Interviewer: What chemical problem does this site pose?

Designer: It mixes greasy and polar surfaces. Loops and a helical stretch place tyrosine, valine and leucine among aspartate, serine and amide side chains, so a binder has to cover the former without stranding the latter away from water. The target is a pyridoxamine 5'-phosphate oxidase N-terminal domain-containing protein from Bacillaceae, and the binder is a nanobody. Every structure and binding outcome here is computed from modeled complexes, not measured.

Interviewer: The target sequence is: MANRVETYLIPALFEALQEDRLVTIATIDGESGNPAIHAISWIRALDEKLLRIAVHSRSRMVENLKHNPAVAIHLLANESAYSISGIGRILTERAADVSVQTAIIEIHVTEIRDVMFYGSKITSEPKHEKTYDEQAAKNLDRQVLEALRKGG

The starting nanobody is: QVQLVESGGGSVQAGGSLRLSCAASGSISSSDSMGWYRQAPGKQRELVAAILFGDIILYADFVKGRFTISRDNAKNTVYLQMNSLKPEDTAVYYCKAILLKRGGRPKKYDYWGQGTQVTVSS

Structure prediction before any mutation:
């Protein structure tokens, strides 16, 4: 089996993270020590080792990262499944120009691993859609994208 | 299943104010999203303001603090207070409601009012 571990976002994953995309993120609960799973779509790769995400300020992810900065992102892309390990840092708990109370988290990538069984591939990726007003959703997404780009 | 009735439109001179109301009837809850769109002649209908999920307020960029959206849950009524009106605010203003039904797969239902004319003269 070929080595499927990298320390940087390979081009396919970097490109995949140039748009909003549904991903799963694991953090460590500071009280129980158990893994906690979150789903988010406000994510961007800024370069090959740097990601930023946006979550509601009251998300348990924010509290977990204050106690343990370790994160893992599960991404379905490039016909495979990847684990992106990193260290999370809260840039702000409340971005100034976003209509929803929004925390901005920066993630320094430490390891990327293709975790798909080599005899399998992903044939269809999950899709998601907003369940509220379409124009309001576009406006909110634009606000969040700007917050991701400027770090707050 | 939901009916929306707008009121409060009319003519006003630039710099003036108007308050639009949209009374909702039928199976609507305080957590459903409601908002205002507008359509000027020859243009596409555009969002003005919305209250999402009952509590998240979002405005279009062109509002720039001149308009305020609010909701009276007891009356199932959403309001748009429009101040410092400009001639370019001239349009038909439509109330919109979005209900999310979750019995199984979530399904979104859009409801529109009939519209109310706002005319701002120079």
């Amino acid at each position: 089996m070929a080595n499927r571990v990298e320390t940087y976002l390979i081009p396919a994953l970097f490109e995949a993270l140039q748009e909003d995309r549904l991903v799963t993120i694991a953090t460590i609960d500071g009280e129980s020590g158990n893994p906690a799973i979150h789903a988010i779509s406000w994510i961007r790769a800024l370069d090959e080792k740097l990601l930023r995400i946006a979550v509601h300020s009251r998300s348990r992810m924010v509290e977990n990262l204050k106690h343990n900065p370790a994160v893992a992102i599960h991404l379905l892309a490039n016909e495979s499944a990847y684990s992106i390990s990193g260290i999370g840092r809260i840039l702000t708990e409340r971005a100034a120009d976003v209509s929803v109370q929004t925390a901005i988290i920066e993630i320094h990538v430490t390891e990327i691993r293709d975790v798909m069984f080599y005899g399998s591939k992903i044939t269809s990726e999950p899709k998601h859609e907003k369940t509220y007003d379409e124009q309001a959703a576009k406006n909110l997404d634009r606000q969040v994208l700007e917050a991701l780009r400027k770090g707050g | 299943q939901v009916q929306l009735v707008e009121s409060g439109g009319g003519s006003v001179q630039a710099g003036g104010s108007l308050r639009l109301s949209c009374a909702a009837s039928g199976s609507i809850s305080s957590s459903d999203s409601m908002g205002w769109y507008r359509q000027a002649p020859g243009k596409q209908r555009e969002l003005v303001a919305a209250i999402l999920f009952g509590d998240i307020i979002l405005y279009a960029d062109f509002v720039k603090g001149r308009f305020t959206i609010s909701r009276d849950n007891a009356k199932n009524t959403v309001y748009l207070q429009m101040n410092s009106l400009k001639p370019e605010d001239t349009a038909v203003y439509y109330c919109k409601a979005i209900l999310l039904k979750r019995g199984g797969r979530p399904k979104k239902y859009d409801y529109w009012g009939q519209g109310t004319q706002v005319t701002v003269s120079s």

Numbering runs sequentially along each chain, without an antibody scheme. Where does the binder sit?

Designer: Its CDR2 meets the target's V100 and Y132, plus helical A136, N139 and L140. CDR3 lies along target T131 to D133, and the framework reaches D133, Q135, A136 and R142. Each substitution is compared with the parent sequence, the best design up to that point.

Interviewer: Would L52→Q, in CDR2, be expected to raise or lower binding?

Designer: Lower it, most likely. The leucine rests against target Y132 and A136, while the glutamine variant has no reliable modeled placement. A polar amide probably suits that ring and methyl group poorly.

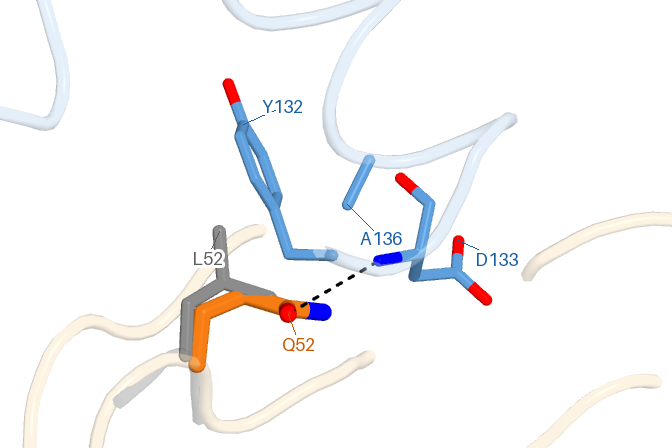
L52→Q beside target Y132, D133 and A136, with the old side chain gray, the new one orange and target residues blue. In every panel, a dashed line is a polar contact in that particular model; the discussion ignores those that don't recur across predictions.

Interviewer: Would ordering L52→Y give me a better binder?

Designer: No, a far worse one is predicted. The model cannot place this variant with confidence. My inference is that the space leucine fills beside target Y132 and A136 is too tight for an aromatic ring.

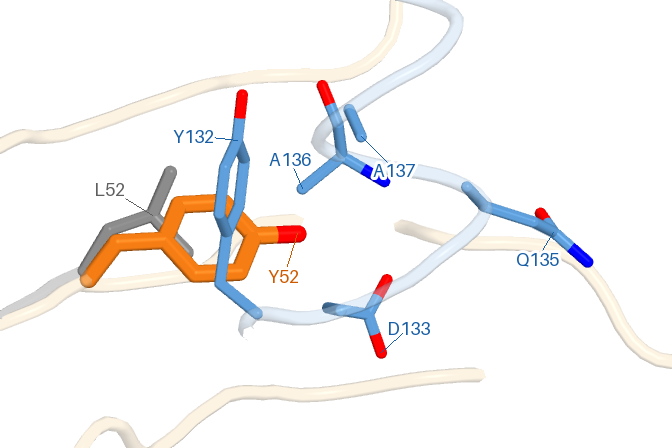
L52→Y laid onto the parent's pose, near target Y132, D133, Q135, A136 and A137.

Interviewer: Is the effect of F53→P, also in CDR2, positive, negative or null?

Designer: Null, by prediction. Proline touches target Y132 as phenylalanine does, so aromaticity seems unnecessary here. Some contacts elsewhere drop out, including the salt bridge from binder D61 to target R142, with no evident cost. F53 stays.

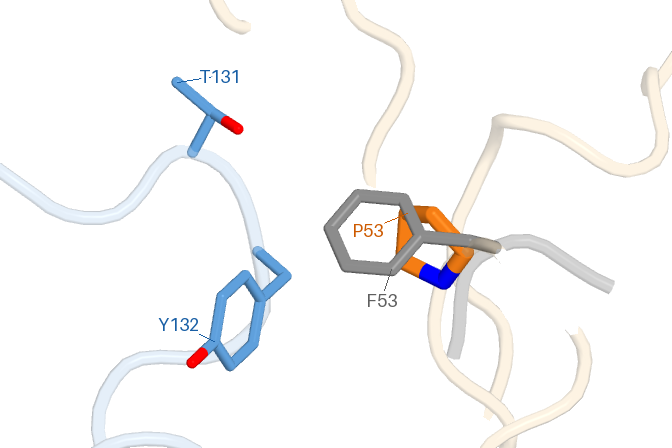
F53→P near target T131 and Y132.

Interviewer: How does the I98→A variant, in CDR3, stack up against the parent sequence?

Designer: Behind it in predicted binding. Isoleucine lies against target Y132 and D133, and with alanine the binder's position becomes uncertain. A lone methyl probably leaves too much of that surface uncovered.

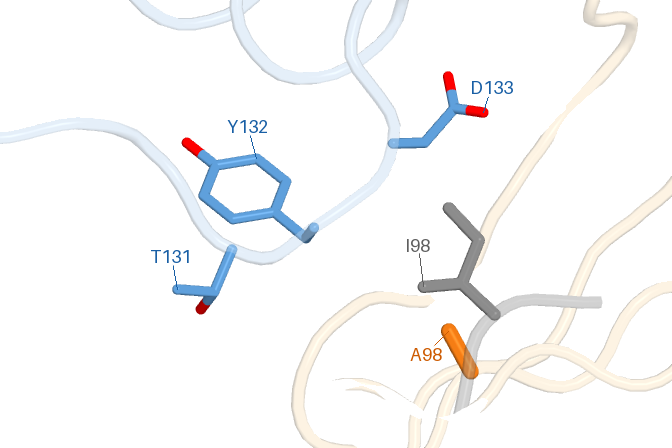
I98→A near target T131, Y132 and D133.

Interviewer: Should L58→Q, in CDR2, strengthen or weaken binding?

Designer: Probably weaken it. Leucine covers A136, N139 and L140 on the target's helix, and the variant yields no trustworthy complex. Although an amide could in principle pair with N139, this patch seems to prefer hydrocarbon.

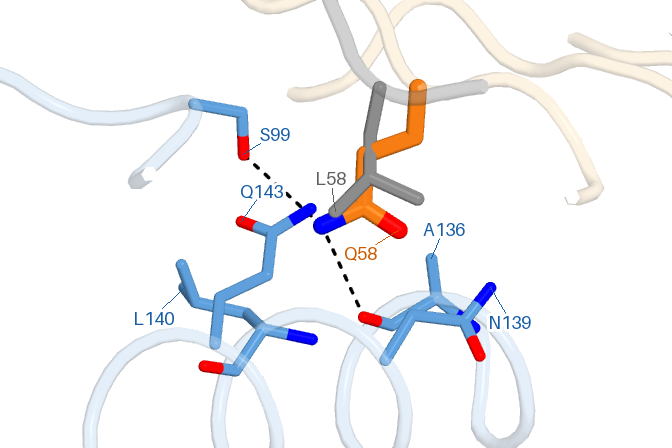
L58→Q near target S99, A136, N139, L140 and Q143.

Interviewer: Would I56→L, in the same loop, make a better binder?

Designer: No, a worse one is expected. Isoleucine meets target V100, whereas the leucine variant has no dependable pose. The two are isomers, so shape is the likely cause: leucine branches one carbon farther from the backbone.

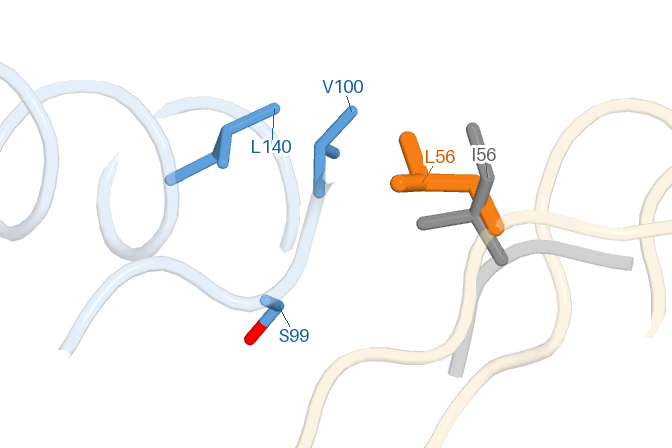
I56→L near target S99, V100 and L140.

Interviewer: What effect does K108→M, in CDR3, have on affinity?

Designer: A strongly negative one, in the prediction. Lysine runs alongside target T131 and Y132, and the methionine variant cannot be placed reliably. Methionine offers a similar flexible chain without the charge, which suggests the amino group matters.

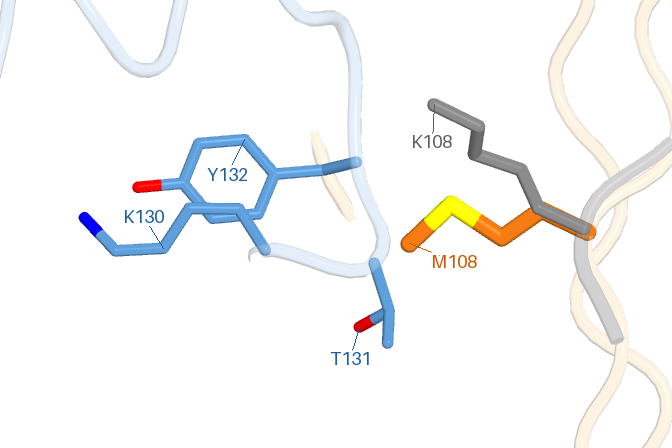
K108→M laid onto the parent's pose, near target K130, T131 and Y132.

Interviewer: Where does L52→I stand against the parent sequence?

Designer: Ahead of it in predicted binding, so it is carried forward. Isoleucine keeps target Y132 and gives up A136. Elsewhere, binder I56 gains target S99, while some contacts lapse, including binder L58's with target N139. The contacts alone don't explain the gain. Given the glutamine and tyrosine results, a compact hydrocarbon branched at the beta carbon, next to the backbone, may simply fit best.

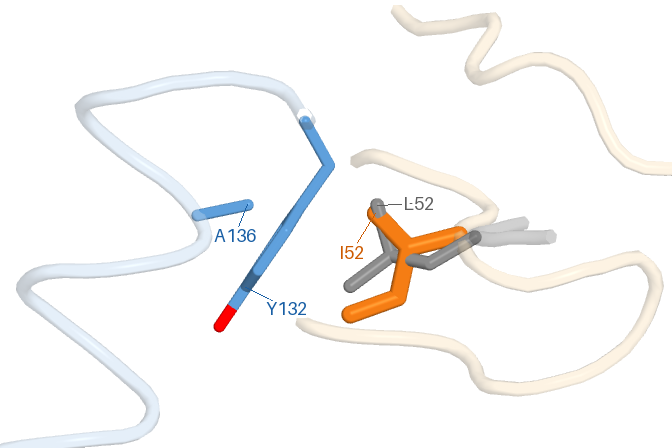
L52→I near target Y132 and A136.

Interviewer: Is I56→V likely to raise binding or lower it?

Designer: Raise it, most likely, and valine joins the parent sequence. It retains the contacts with target S99 and V100. Around it, binder F53 reaches target V100, binder I57 forms a backbone hydrogen bond to target S99, and binder L58 regains target N139. Valine keeps the beta branch that leucine lacks, and its smaller size may let CDR2 settle closer.

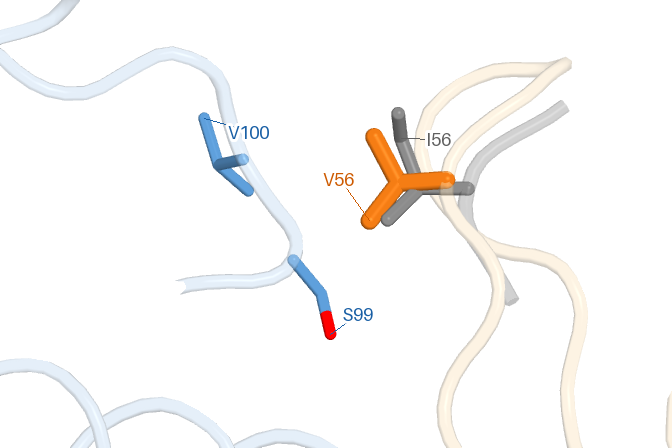
I56→V near target S99 and V100.

Interviewer: Would I get a better binder by ordering L58→I?

Designer: Yes, according to the prediction, and it is kept. Leucine in this parent touches target S99, N139 and L140. Isoleucine trades S99 for A136, concentrating on the helix. Unlike glutamine it remains nonpolar, and its shape seems to suit that surface. The gain comes despite losing a salt bridge that the parent makes between binder K108 and target E134.

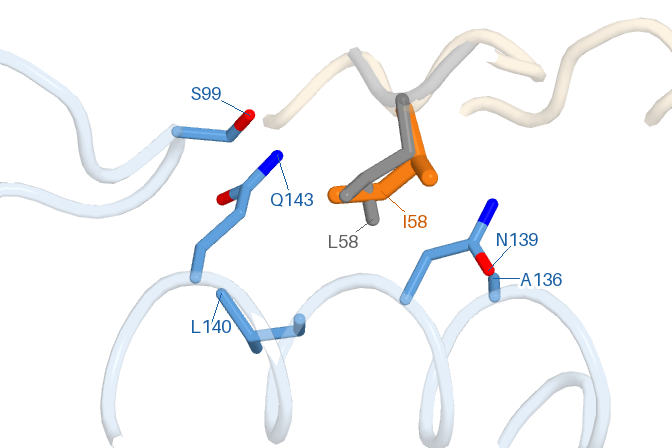
L58→I near target S99, A136, N139, L140 and Q143.

Interviewer: Is K108→H positive, negative or null for affinity?

Designer: Predicted to be strongly negative. Lysine touches target T131, but histidine holds no lasting contact with the target. Like methionine, it lacks a dependable positive charge, and it is shorter than lysine too. Charge and reach may both count, though this parent shows no salt bridge here to account for so large a drop.

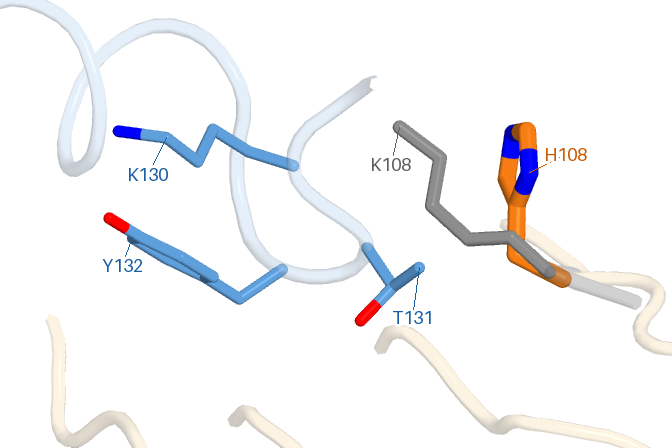
K108→H near target K130, T131 and Y132.

Interviewer: How does L99→I, in the binder's CDR3, compare with the parent sequence?

Designer: Roughly level in modeled binding. Neither side chain makes persistent contact with the target, so moving the branch has little to act on. Leucine stays.

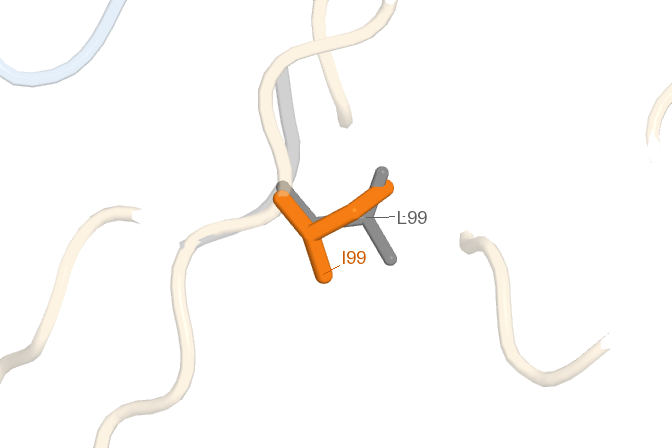
L99→I in the binder, with no target residue close enough to draw.

Interviewer: Would you expect F53→W to raise or lower binding?

Designer: Neither; it would likely leave binding unchanged. Phenylalanine now contacts target V100 and Y132, and tryptophan extends to L140 as well. With proline also tolerated earlier, the position seems permissive, and extra contact need not bring a benefit. The parent keeps F53.

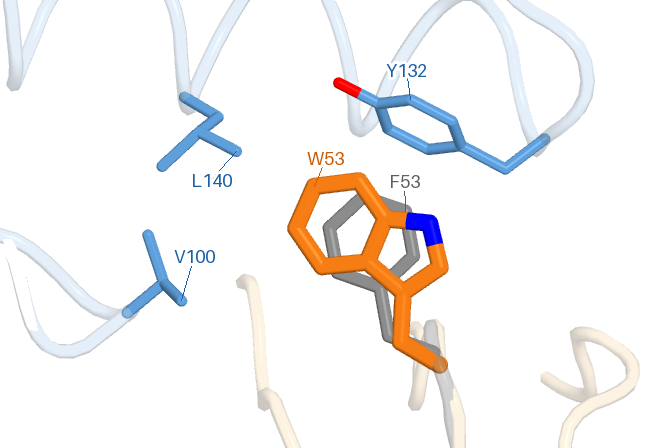
F53→W near target V100, Y132 and L140.

Interviewer: Would ordering I98→V get me a better binder?

Designer: Yes, a better one is predicted, and it enters the parent sequence. Isoleucine by this stage touches only target D133, while valine touches both Y132 and D133. Taken with alanine, this suggests a size optimum: enough branched hydrocarbon to cover the loop, but little enough to sit close.

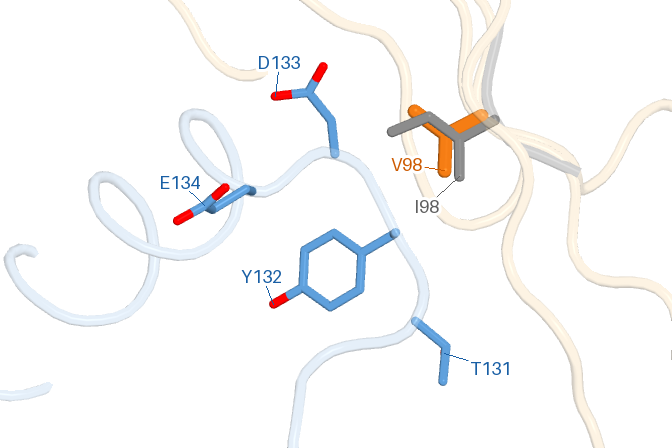
I98→V near target T131, Y132, D133 and E134.

Interviewer: What is the effect on affinity of P106→I, in CDR3?

Designer: Null, as computed. Proline has no sustained target contact, and isoleucine only grazes target T131, presumably burying too little surface to matter. Proline remains.

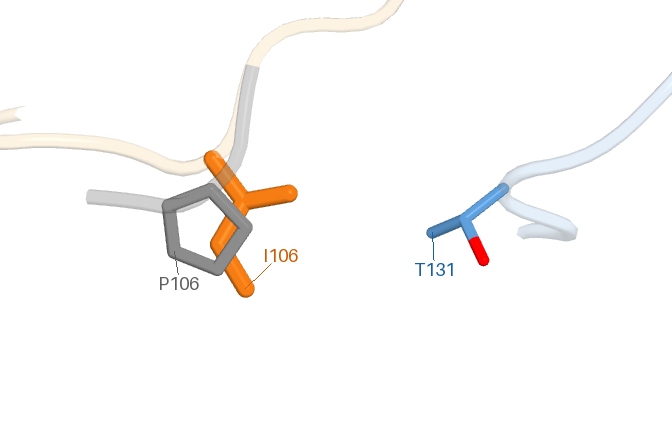
P106→I near target T131.

Interviewer: How does I57→N, in CDR2, measure up to the parent sequence?

Designer: About level in predicted binding, so isoleucine stays. Both residues hydrogen-bond to target S99 through the binder's backbone, which probably explains why a polar side chain can replace a greasy one.

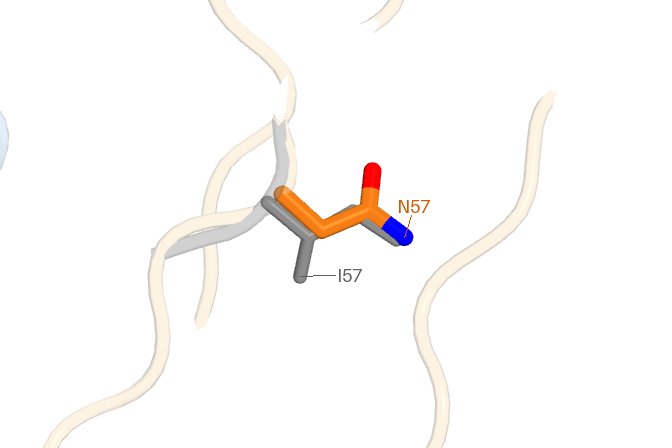
I57→N, with no target residue close enough to draw.

Interviewer: With binder V98 now next door, should L99→I raise or lower binding?

Designer: Neither, most likely. Both leucine and isoleucine still stay clear of any regular target contact, and the substitution is again left out.

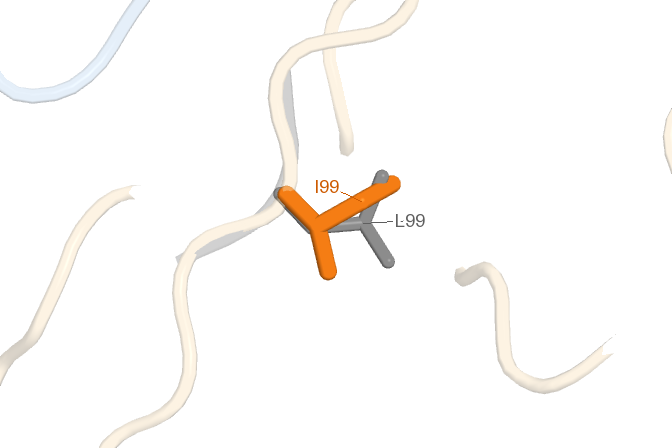
L99→I in the binder, shown without target residues because none is near enough.

Interviewer: Would M34→I, in CDR1, give me a better binder?

Designer: No, an equivalent one is expected. Neither residue engages the target consistently. Hydrogen bonds appear elsewhere, from binder S33 and K108 to the backbone of target D133 and K130 respectively, and from the backbone of binder L47 to target Q135, yet they bring no predicted gain. Methionine stays.

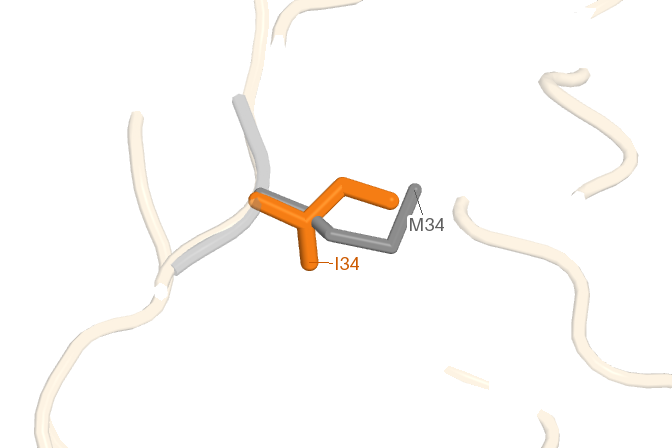
M34→I, with no target residue close enough to draw.

Interviewer: Which design comes out best overall?

Designer: The one combining L52→I, I56→V, L58→I and I98→V. It is predicted to bind far better than the start, with a confidently modeled interface.

Its sequence is: QVQLVESGGGSVQAGGSLRLSCAASGSISSSDSMGWYRQAPGKQRELVAAIIFGDVIIYADFVKGRFTISRDNAKNTVYLQMNSLKPEDTAVYYCKAVLLKRGGRPKKYDYWGQGTQVTVSS

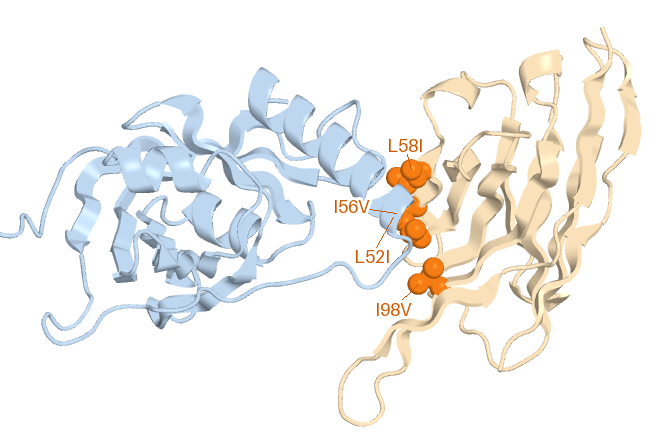
The final complex, with the target pale blue, the binder pale orange and side chains that differ from the start as orange spheres.

Interviewer: What does this target want from a binder?

Designer: The predictions favor compact, beta-branched hydrocarbons sized to each spot: binder I52 against target Y132, V56 against the S99 and V100 loop, I58 against helical A136, N139 and L140, and V98 against Y132 and D133. They also favor keeping lysine at binder position 108, beside target T131.

Around these, binder Y37 hydrogen-bonds to target D133, and binder K96 forms a salt bridge with the same aspartate. Binder L47 covers target Q135 and A136, and binder L100 meets target T131. These positions are never varied, so their importance is inferred from contacts alone. Binder positions 34, 53, 57, 99 and 106 tolerate the substitutions tried, with 57 contributing through its backbone.

In the binder, the predictions argue against glutamine at 52 or 58, leucine at 56 and alanine at 98, and most strongly against tyrosine at 52 and methionine or histidine at 108.